The starting design is a 125-residue nanobody modelled against subunit IIA of a PTS sugar transporter from Calditrichota. Its CDR2 loop lies along a target helix and reaches into the loops nearby, with CDR3 and CDR1 alongside. All structures and outcomes here are computed, and none has been measured at the bench.

Target: MRLDDYLDASLIDMNLKDGTKFEVIEALLDRLVAAGKVQDRERALHDVIEREKYLSTGFENGLAVPHAKTEAVSEMAMAFGLNRKGIDFDSLDGKPTHFVFLLLSPMHTGGPHIQILALIARNFQKPEIVERFRKASSVEEVIELLKAFK

Starting binder: QVQLQESGGGTVQPGGSLKLSCSAAPEGFDSDQMVGWFRQAPGQEREFVAGILLLFDVTYYADSVKGRFTISRDNAMNAVYLQMNSVKAEDTAVYYCAASGRYRRIREPSGYDYWGQGTQVTVSS

Modelled complex:
Amino acid sequence: MRLDDYLDASLIDMNLKDGTKFEVIEALLDRLVAAGKVQDRERALHDVIEREKYLSTGFENGLAVPHAKTEAVSEMAMAFGLNRKGIDFDSLDGKPTHFVFLLLSPMHTGGPHIQILALIARNFQKPEIVERFRKASSVEEVIELLKAFK
Amino acid sequence: QVQLQESGGGTVQPGGSLKLSCSAAPEGFDSDQMVGWFRQAPGQEREFVAGILLLFDVTYYADSVKGRFTISRDNAMNAVYLQMNSVKAEDTAVYYCAASGRYRRIREPSGYDYWGQGTQVTVSS
């Protein structure tokens, strides 16, 4: 599984806006909309907001992975954002979130949906990876880090 | 209502291994639960040992056990395990399994809704 296959410069926000976790999710969704990945913006937004309300996706070490299966996409689509100040994602360690991966998948998607989320979460348990993401200053740096995920 | 049962406790020599199990009755664990292992020595507060997000198979460990203990689950979500390797005297404690249907504060006892009765692990020569 290669995360860099799902992300390009248009889908990476190096200056993700401040706001509530729901406003941040909306901002990343709008990148997917602008890239033509989402057929029904309001449906996608509703589905991911409801999923986040059901079970928070704020993990430790500043990571959040908001996600949903939705009829609003025809293929899996992902956006990433980096926020320096920190966002309250109701995370596992009670600390602010800085790295947000939004994943939308078609309703029938099985294993690949979960595999991508698990890969991201596993790599953000590595202190050296977290530190490099924290210091990343360009889209190219983010893409290089994603290529190394195992 | 979910009831947790630990098993596998006992006496083990320093440097040895022991495997703990936690089962959830009556229907096993839901995949959207988090499960944690905690331990408590006499006169001390419960401390976090390891935790797992069942849906993602993502694991977390206290620094004192990293590299020595492994938390895992069976594929059917009937049990969660704690494999204890290279055990030390300081690992002597009652070990508790805990579960919550909400991903929050995985390292803190207050993050968990259900608790087992505990199983004793004693590390002695």

Numbering runs sequentially along each chain and follows no antibody scheme. In CDR2, the binder's Leu53, Leu55, Phe56, Val58 and Tyr60 form a mostly nonpolar face, while Thr59 makes a backbone hydrogen bond to the target's Gln125. CDR3 pairs its backbone with the target's Leu92 and forms a salt bridge to the target's Glu60. In CDR1, Asp32 hydrogen-bonds to the target's Tyr54.

Each candidate changes only the binder and is compared with the baseline, the best design so far.

## Candidate 1: position 107

Q: How does lysine in place of Arg107 alter the interaction with the target?

A: The predicted interaction is diminished. Arg107, in CDR3, rests against the target's Glu60 and forms the salt bridge. Lysine keeps the charge, yet the candidate has no reliable pose. Arginine's longer reach and broad guanidinium group may suit the carboxylate better than a single amine does.

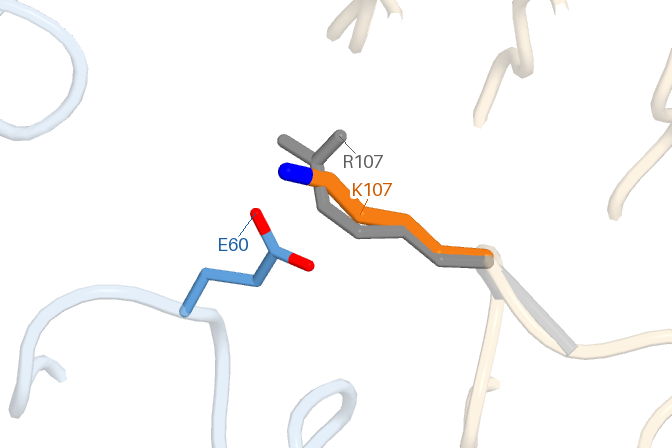
Lysine in place of Arg107, overlaid on the baseline pose near the target's Glu60, with the old side chain gray, the new one orange and target residues blue. Only one of the repeated predictions is pictured each time, with dashes for its possible hydrogen bonds; some don't hold up in repeat predictions, and the text doesn't count them.

## Candidate 2: position 107

Q: How does tyrosine in place of Arg107 affect recognition of the target?

A: Predicted recognition worsens, and the binder's placement becomes uncertain. Tyrosine can donate a hydrogen bond, but it has no positive charge to offer the target's Glu60, which plausibly matters here.

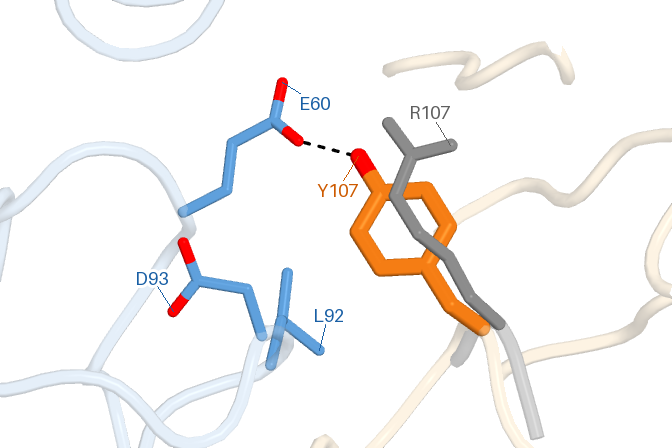
Tyrosine in place of Arg107, with the target's Glu60, Leu92 and Asp93.

## Candidate 3: positions 60, 101 and 105

Q: What do histidine in place of Tyr60, serine in place of Gly101 and lysine in place of Arg105 do to the interaction?

A: They are predicted to loosen it greatly. In the baseline, Tyr60 packs against the target's Glu60 and Leu92. In CDR3, Gly101 grazes the target's Leu55, and Arg105 bonds backbone to backbone with that same Leu92. The candidate yields no dependable complex, and this result alone cannot single out a cause.

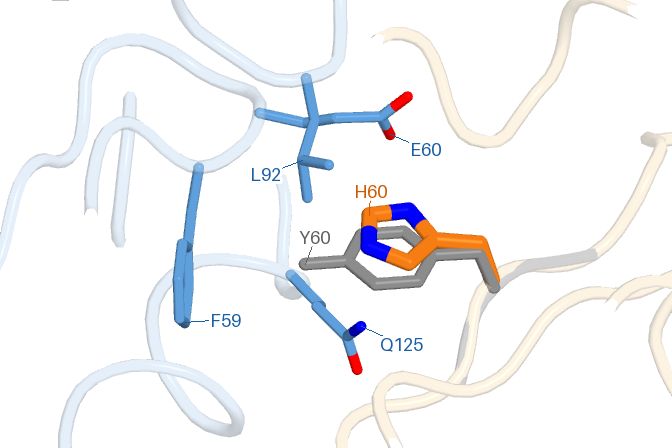
Histidine in place of Tyr60, overlaid on the baseline pose with the target's Phe59, Glu60, Leu92 and Gln125.

## Candidate 4: position 60

Q: How does histidine in place of Tyr60, on its own, affect the favourability of binding?

A: Predicted favourability goes down sharply, so this change could by itself account for the previous result. No convincing pose emerges. Histidine's smaller, more polar ring probably makes a poorer cover for the target's Leu92 and the stem of its Glu60.

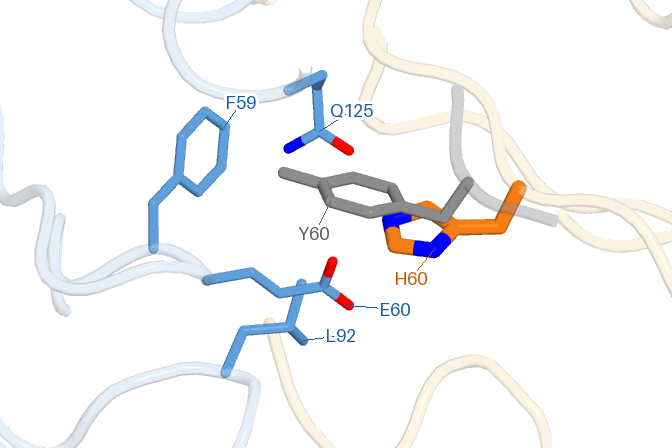
Histidine in place of Tyr60, with the target's Phe59, Glu60, Leu92 and Gln125.

## Candidate 5: position 60

Q: What is the effect on affinity of arginine in place of Tyr60?

A: Predicted affinity decreases, and the binding geometry is unresolved. A positive charge near the target's Glu60 might look attractive, but the binder's Arg107 already supplies one. The position seems to prefer a large nonpolar ring to a flexible, charged chain.

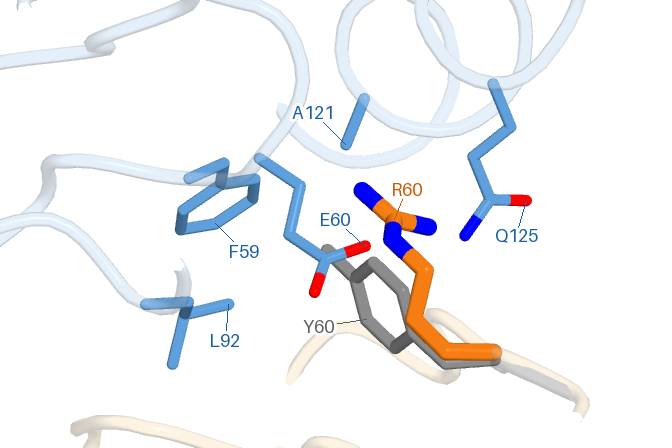
Arginine in place of Tyr60, overlaid on the baseline pose with the target's Phe59, Glu60, Leu92 and Gln125.

## Candidate 6: positions 56 and 101

Q: Would valine in place of Phe56 and asparagine in place of Gly101 make a stronger or weaker binder?

A: Weaker, the prediction suggests, with no settled pose. Phe56 of CDR2 nestles against the target's Phe59, His67 and Leu117, a span that valine is probably too short to fill. The change at the lightly touching Gly101 may also contribute.

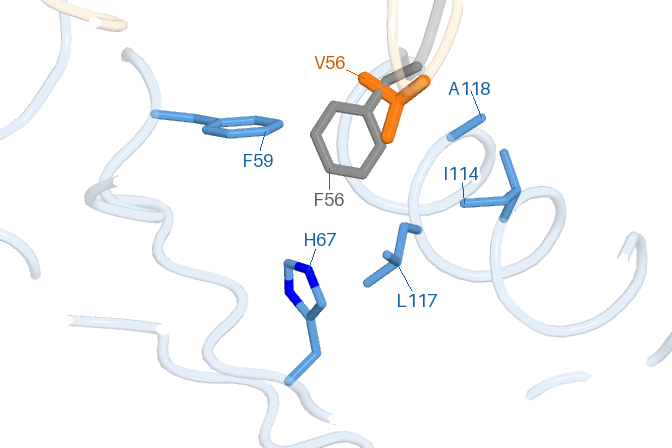
Valine in place of Phe56, with the target's Phe59, His67, Ile114 and Leu117.

## Candidate 7: positions 101, 103 and 107

Q: How do alanine in place of Gly101, phenylalanine in place of Tyr103 and isoleucine in place of Arg107 alter the interaction?

A: The predicted interaction is greatly diminished, and the binder cannot be placed with confidence. Gly101 skims the target's Leu55, while Tyr103 leans on it. Isoleucine cannot make Arg107's salt bridge, which makes it a reasonable suspect, though the three CDR3 changes are not separated.

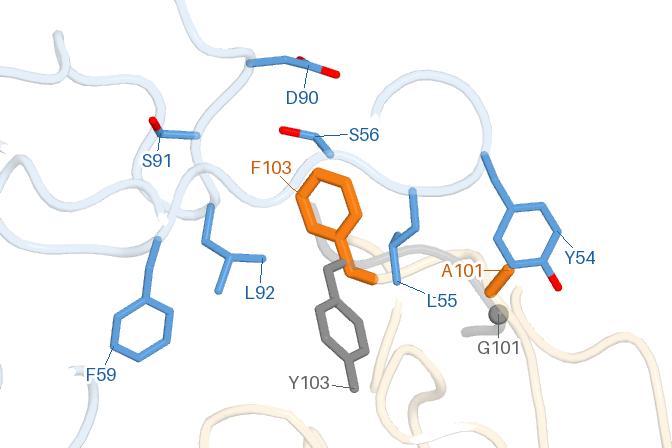
Phenylalanine in place of Tyr103 and alanine in place of Gly101, with the target's Tyr54, Leu55, Phe59 and Leu92.

## Candidate 8: positions 32, 60 and 104

Q: How do alanine in place of Asp32, arginine in place of Tyr60 and asparagine in place of Arg104 affect recognition?

A: Predicted recognition worsens considerably, leaving no trustworthy pose. Arginine at 60 is already unfavourable alone. Alanine also removes the carboxylate available to bond with the target's Tyr54, which may add to the cost. Arg104, in CDR3, only brushes the target's Leu92 in the baseline.

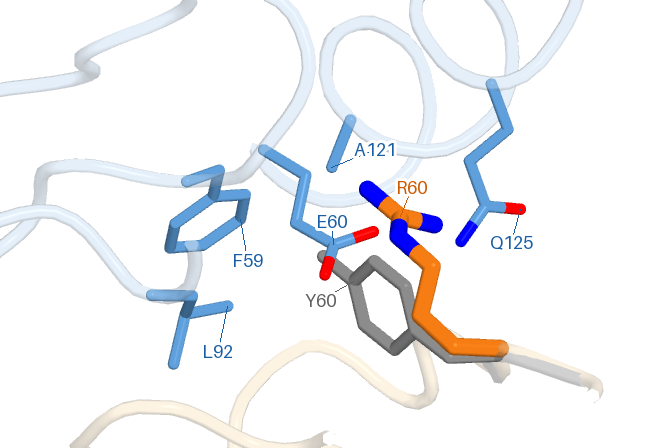
Arginine in place of Tyr60, overlaid on the baseline pose with the target's Glu60, Leu92, Ala121 and Gln125.

## Candidate 9: positions 103 and 106

Q: What do phenylalanine in place of Tyr103 and threonine in place of Ile106 do to the interaction?

A: They loosen the modelled interaction, and the pose is doubtful. Ile106, in CDR3, holds the target's Leu92 through both a backbone hydrogen bond and side-chain packing. Threonine could keep the bond but offers less nonpolar surface. Losing the hydroxyl of Tyr103, the residue against the target's Leu55, may matter too.

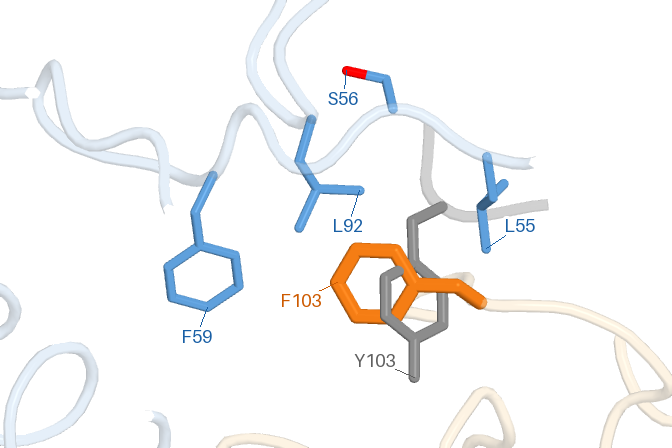
Phenylalanine in place of Tyr103, with the target's Leu55, Ser56, Phe59 and Leu92.

## Candidate 10: positions 56 and 105

Q: How is the favourability of binding affected by leucine in place of Phe56 and lysine in place of Arg105?

A: It goes down in the prediction, which finds no firm arrangement. Leucine is hydrophobic but lacks a flat ring to set against the target's Phe59 and His67. Lysine could in principle keep Arg105's backbone bond, so suspicion leans toward position 56, without proof.

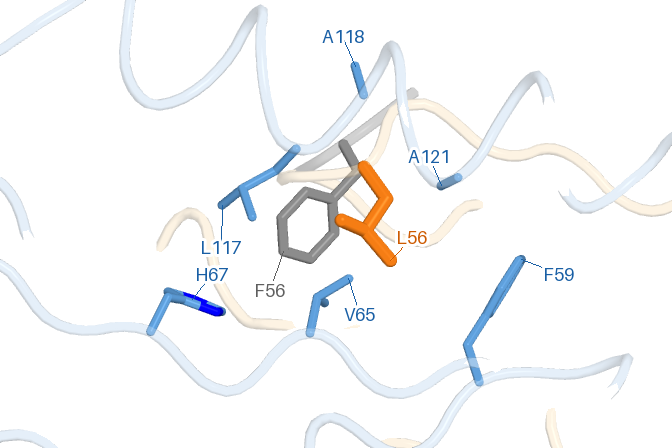
Leucine in place of Phe56, with the target's Phe59, His67 and Leu117.

## Candidate 11: positions 101 and 106

Q: What is the effect on affinity of aspartate in place of Gly101 and leucine in place of Ile106?

A: Predicted affinity increases greatly, and both changes enter the baseline. Their own contacts do not explain it: Asp101 still only grazes the target's Leu55, and Leu106 keeps the backbone bond and packing with the target's Leu92.

The gains appear elsewhere. The binder's Asp32 now packs against the target's Leu55, and its Tyr103 reaches the target's Phe59 and Leu92. The loops may have settled into a closer fit, though neither change can be credited alone.

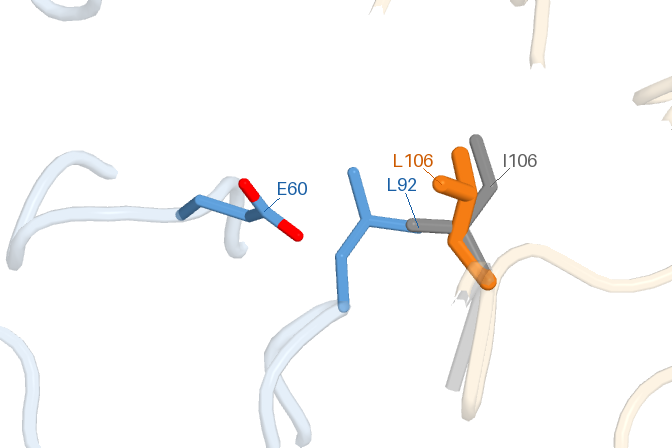
Leucine in place of Ile106, with the target's Glu60 and Leu92.

## Candidate 12: positions 32, 34 and 104

Q: Would tryptophan in place of Asp32, valine in place of Met34 and phenylalanine in place of Arg104 make a stronger or weaker binder?

A: Much weaker, by prediction, and without a credible pose. Asp32 now bonds to the target's Tyr54 and fits against both that residue and the neighbouring Leu55, where a bulky indole may crowd the site. Met34 of CDR1 and Arg104 have only marginal contact with the target's Leu92, but changing them could reshape their loops.

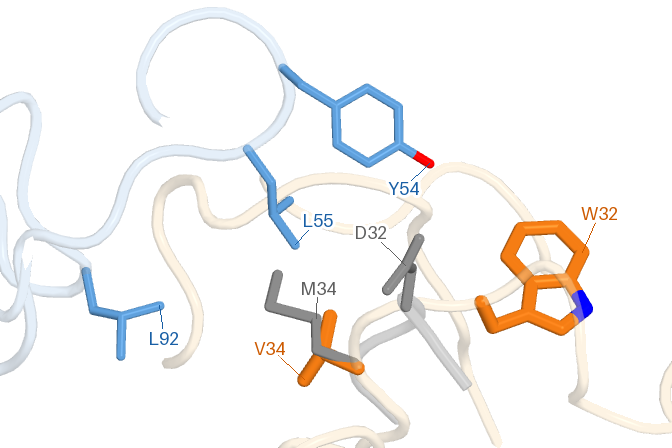
Tryptophan in place of Asp32 and valine in place of Met34, overlaid on the baseline pose with the target's Tyr54, Leu55 and Leu92.

## Candidate 13: positions 53, 59 and 105

Q: How do tyrosine in place of Leu53, glutamine in place of Thr59 and methionine in place of Arg105 alter the interaction?

A: The computed interaction is much diminished, and the binder's position is unclear. Leu53 sits against the target's Phe59 and Leu92, where tyrosine may be too large. Thr59 and Arg105 make backbone hydrogen bonds, so any effect of their side chains is harder to read.

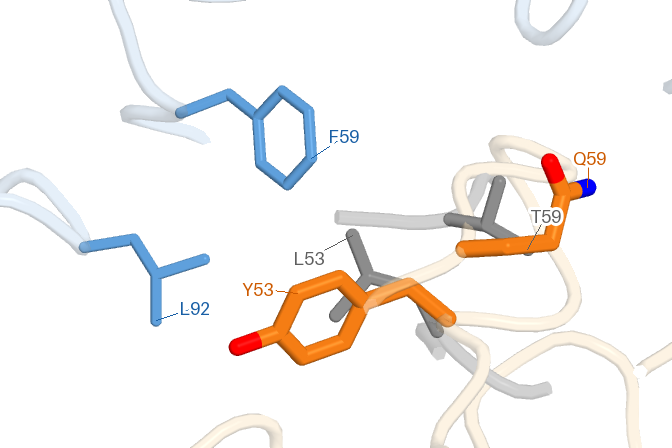
Tyrosine in place of Leu53 and glutamine in place of Thr59, with the target's Phe59 and Leu92.

## Candidate 14: position 107

Q: How does leucine in place of Arg107 affect recognition?

A: Predicted recognition worsens sharply, with no well-defined complex. Leucine has neither charge nor a hydrogen-bond donor in its side chain for the target's Glu60. Taken with the lysine and tyrosine results, this suggests a need for arginine's particular combination of charge and shape.

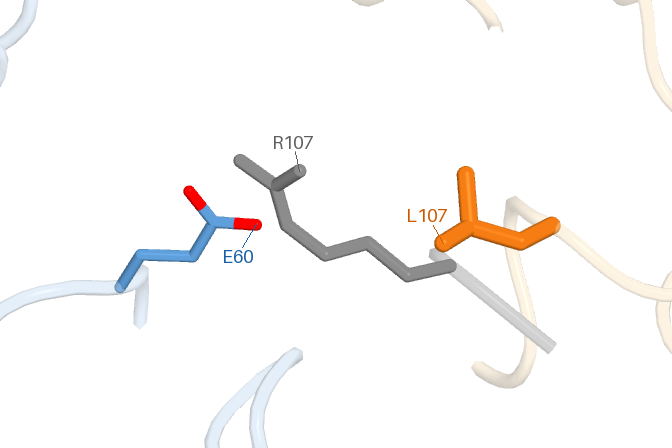
Leucine in place of Arg107, with the target's Glu60.

## Candidate 15: positions 32, 56 and 58

Q: What do threonine in place of Asp32, alanine in place of Phe56 and isoleucine in place of Val58 do to the interaction?

A: They are predicted to loosen it substantially, and no clear pose remains. Alanine removes the ring that now lies against the target's Phe59, Ile114 and Leu117, probably leaving a gap. Threonine alters the partner for the target's Tyr54, and isoleucine adds bulk beside the target's Ala118 and Ala121. Each change's share is unknown.

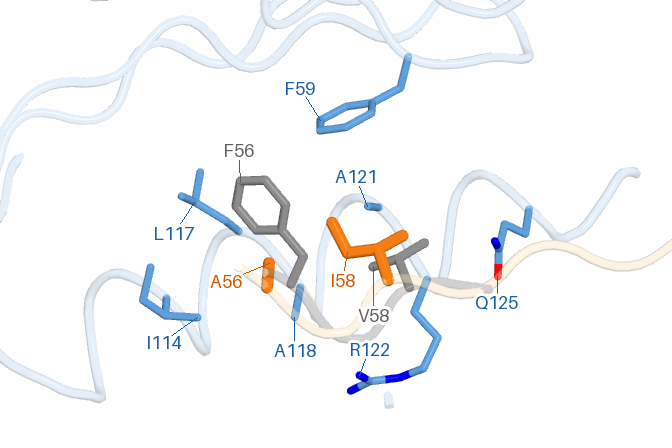
Isoleucine in place of Val58 and alanine in place of Phe56, with the target's Phe59, Ile114, Leu117, Ala118 and Ala121.

## Candidate 16: position 58

Q: How does leucine in place of Val58 affect the favourability of binding?

A: Predicted favourability goes up greatly, and the leucine joins the baseline. Valine touches the target's Ala118 and Ala121. Leucine gives up the first, keeps the second and reaches the target's Phe59 and Arg122. Its extra length seems to bridge the helix and the adjacent loop, outweighing a contact lost between the binder's Tyr60 and the target's Gln125.

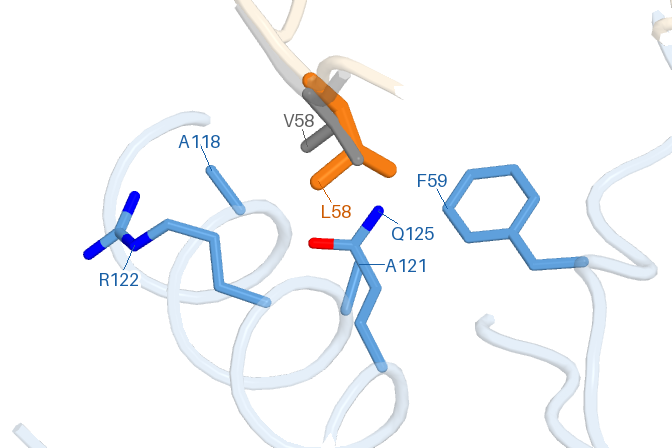
Leucine in place of Val58, with the target's Phe59, Ala118, Ala121 and Arg122.

## Candidate 17: positions 56, 60 and 104

Q: What is the effect on affinity of tyrosine in place of Phe56, phenylalanine in place of Tyr60 and glycine in place of Arg104?

A: Predicted affinity increases, and all three changes are kept. Tyr56 preserves the packing against the target's Phe59, Ile114 and Leu117 and adds hydrogen bonds to its Arg51 and His67. Phe60 covers the target's Leu92 as well as its Glu60, whereas the baseline tyrosine by now packs only against the glutamate. Gly104, like the arginine, scarcely meets the target's Leu92.

Nearby, the binder's Arg105 trades its backbone bond for packing against the target's Asp93 and Gly94, and Tyr103 leaves the target's Phe59. The new hydrogen bonds are an appealing explanation, but no change is tested alone.

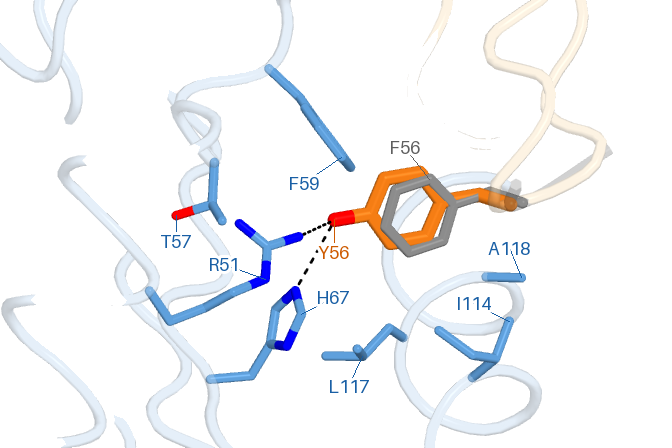
Tyrosine in place of Phe56, with the target's Arg51, Phe59, His67, Ile114 and Leu117.

## What this target wants

Candidate 17 is the best design overall, with a confidently modelled interface and far better predicted binding than the start. It carries Tyr56, Leu58, Phe60, Asp101, Gly104 and Leu106.

Final binder: QVQLQESGGGTVQPGGSLKLSCSAAPEGFDSDQMVGWFRQAPGQEREFVAGILLLYDLTFYADSVKGRFTISRDNAMNAVYLQMNSVKAEDTAVYYCAASDRYGRLREPSGYDYWGQGTQVTVSS

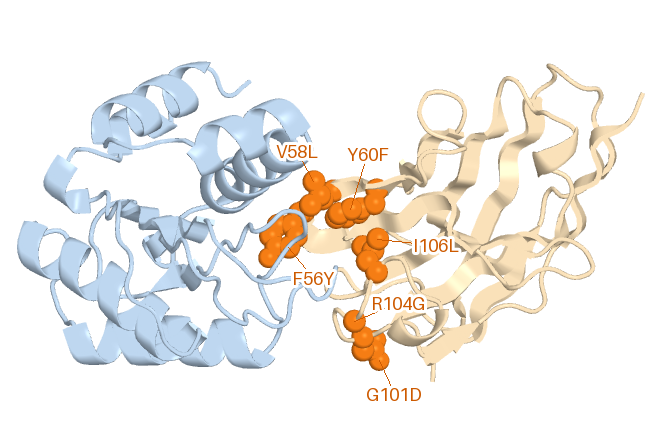
The final complex, with the target pale blue, the binder pale orange and the side chains that differ from the start as orange spheres.

The predictions favor a nonpolar CDR2 face around the target's Phe59 and the adjoining helix. That means leucine at binder position 58, a large nonpolar ring at 60 and an aromatic at 56, where tyrosine can also reach the target's Arg51 and His67. In CDR3, they favor arginine at 107 for the target's Glu60, and leucine at 106 against the target's Leu92, an improvement seen only together with Asp101. The binder's Asp32, Leu53, Leu55, Thr59, Tyr103 and Arg105 complete the interface, though none is tested individually.

The clearest things to avoid are replacing Arg107, even with lysine, and putting histidine or arginine at 60. Smaller, non-aromatic residues at 56 and replacements for Asp32 also accompany weaker predicted binding, but always alongside other changes, so those warnings are less certain.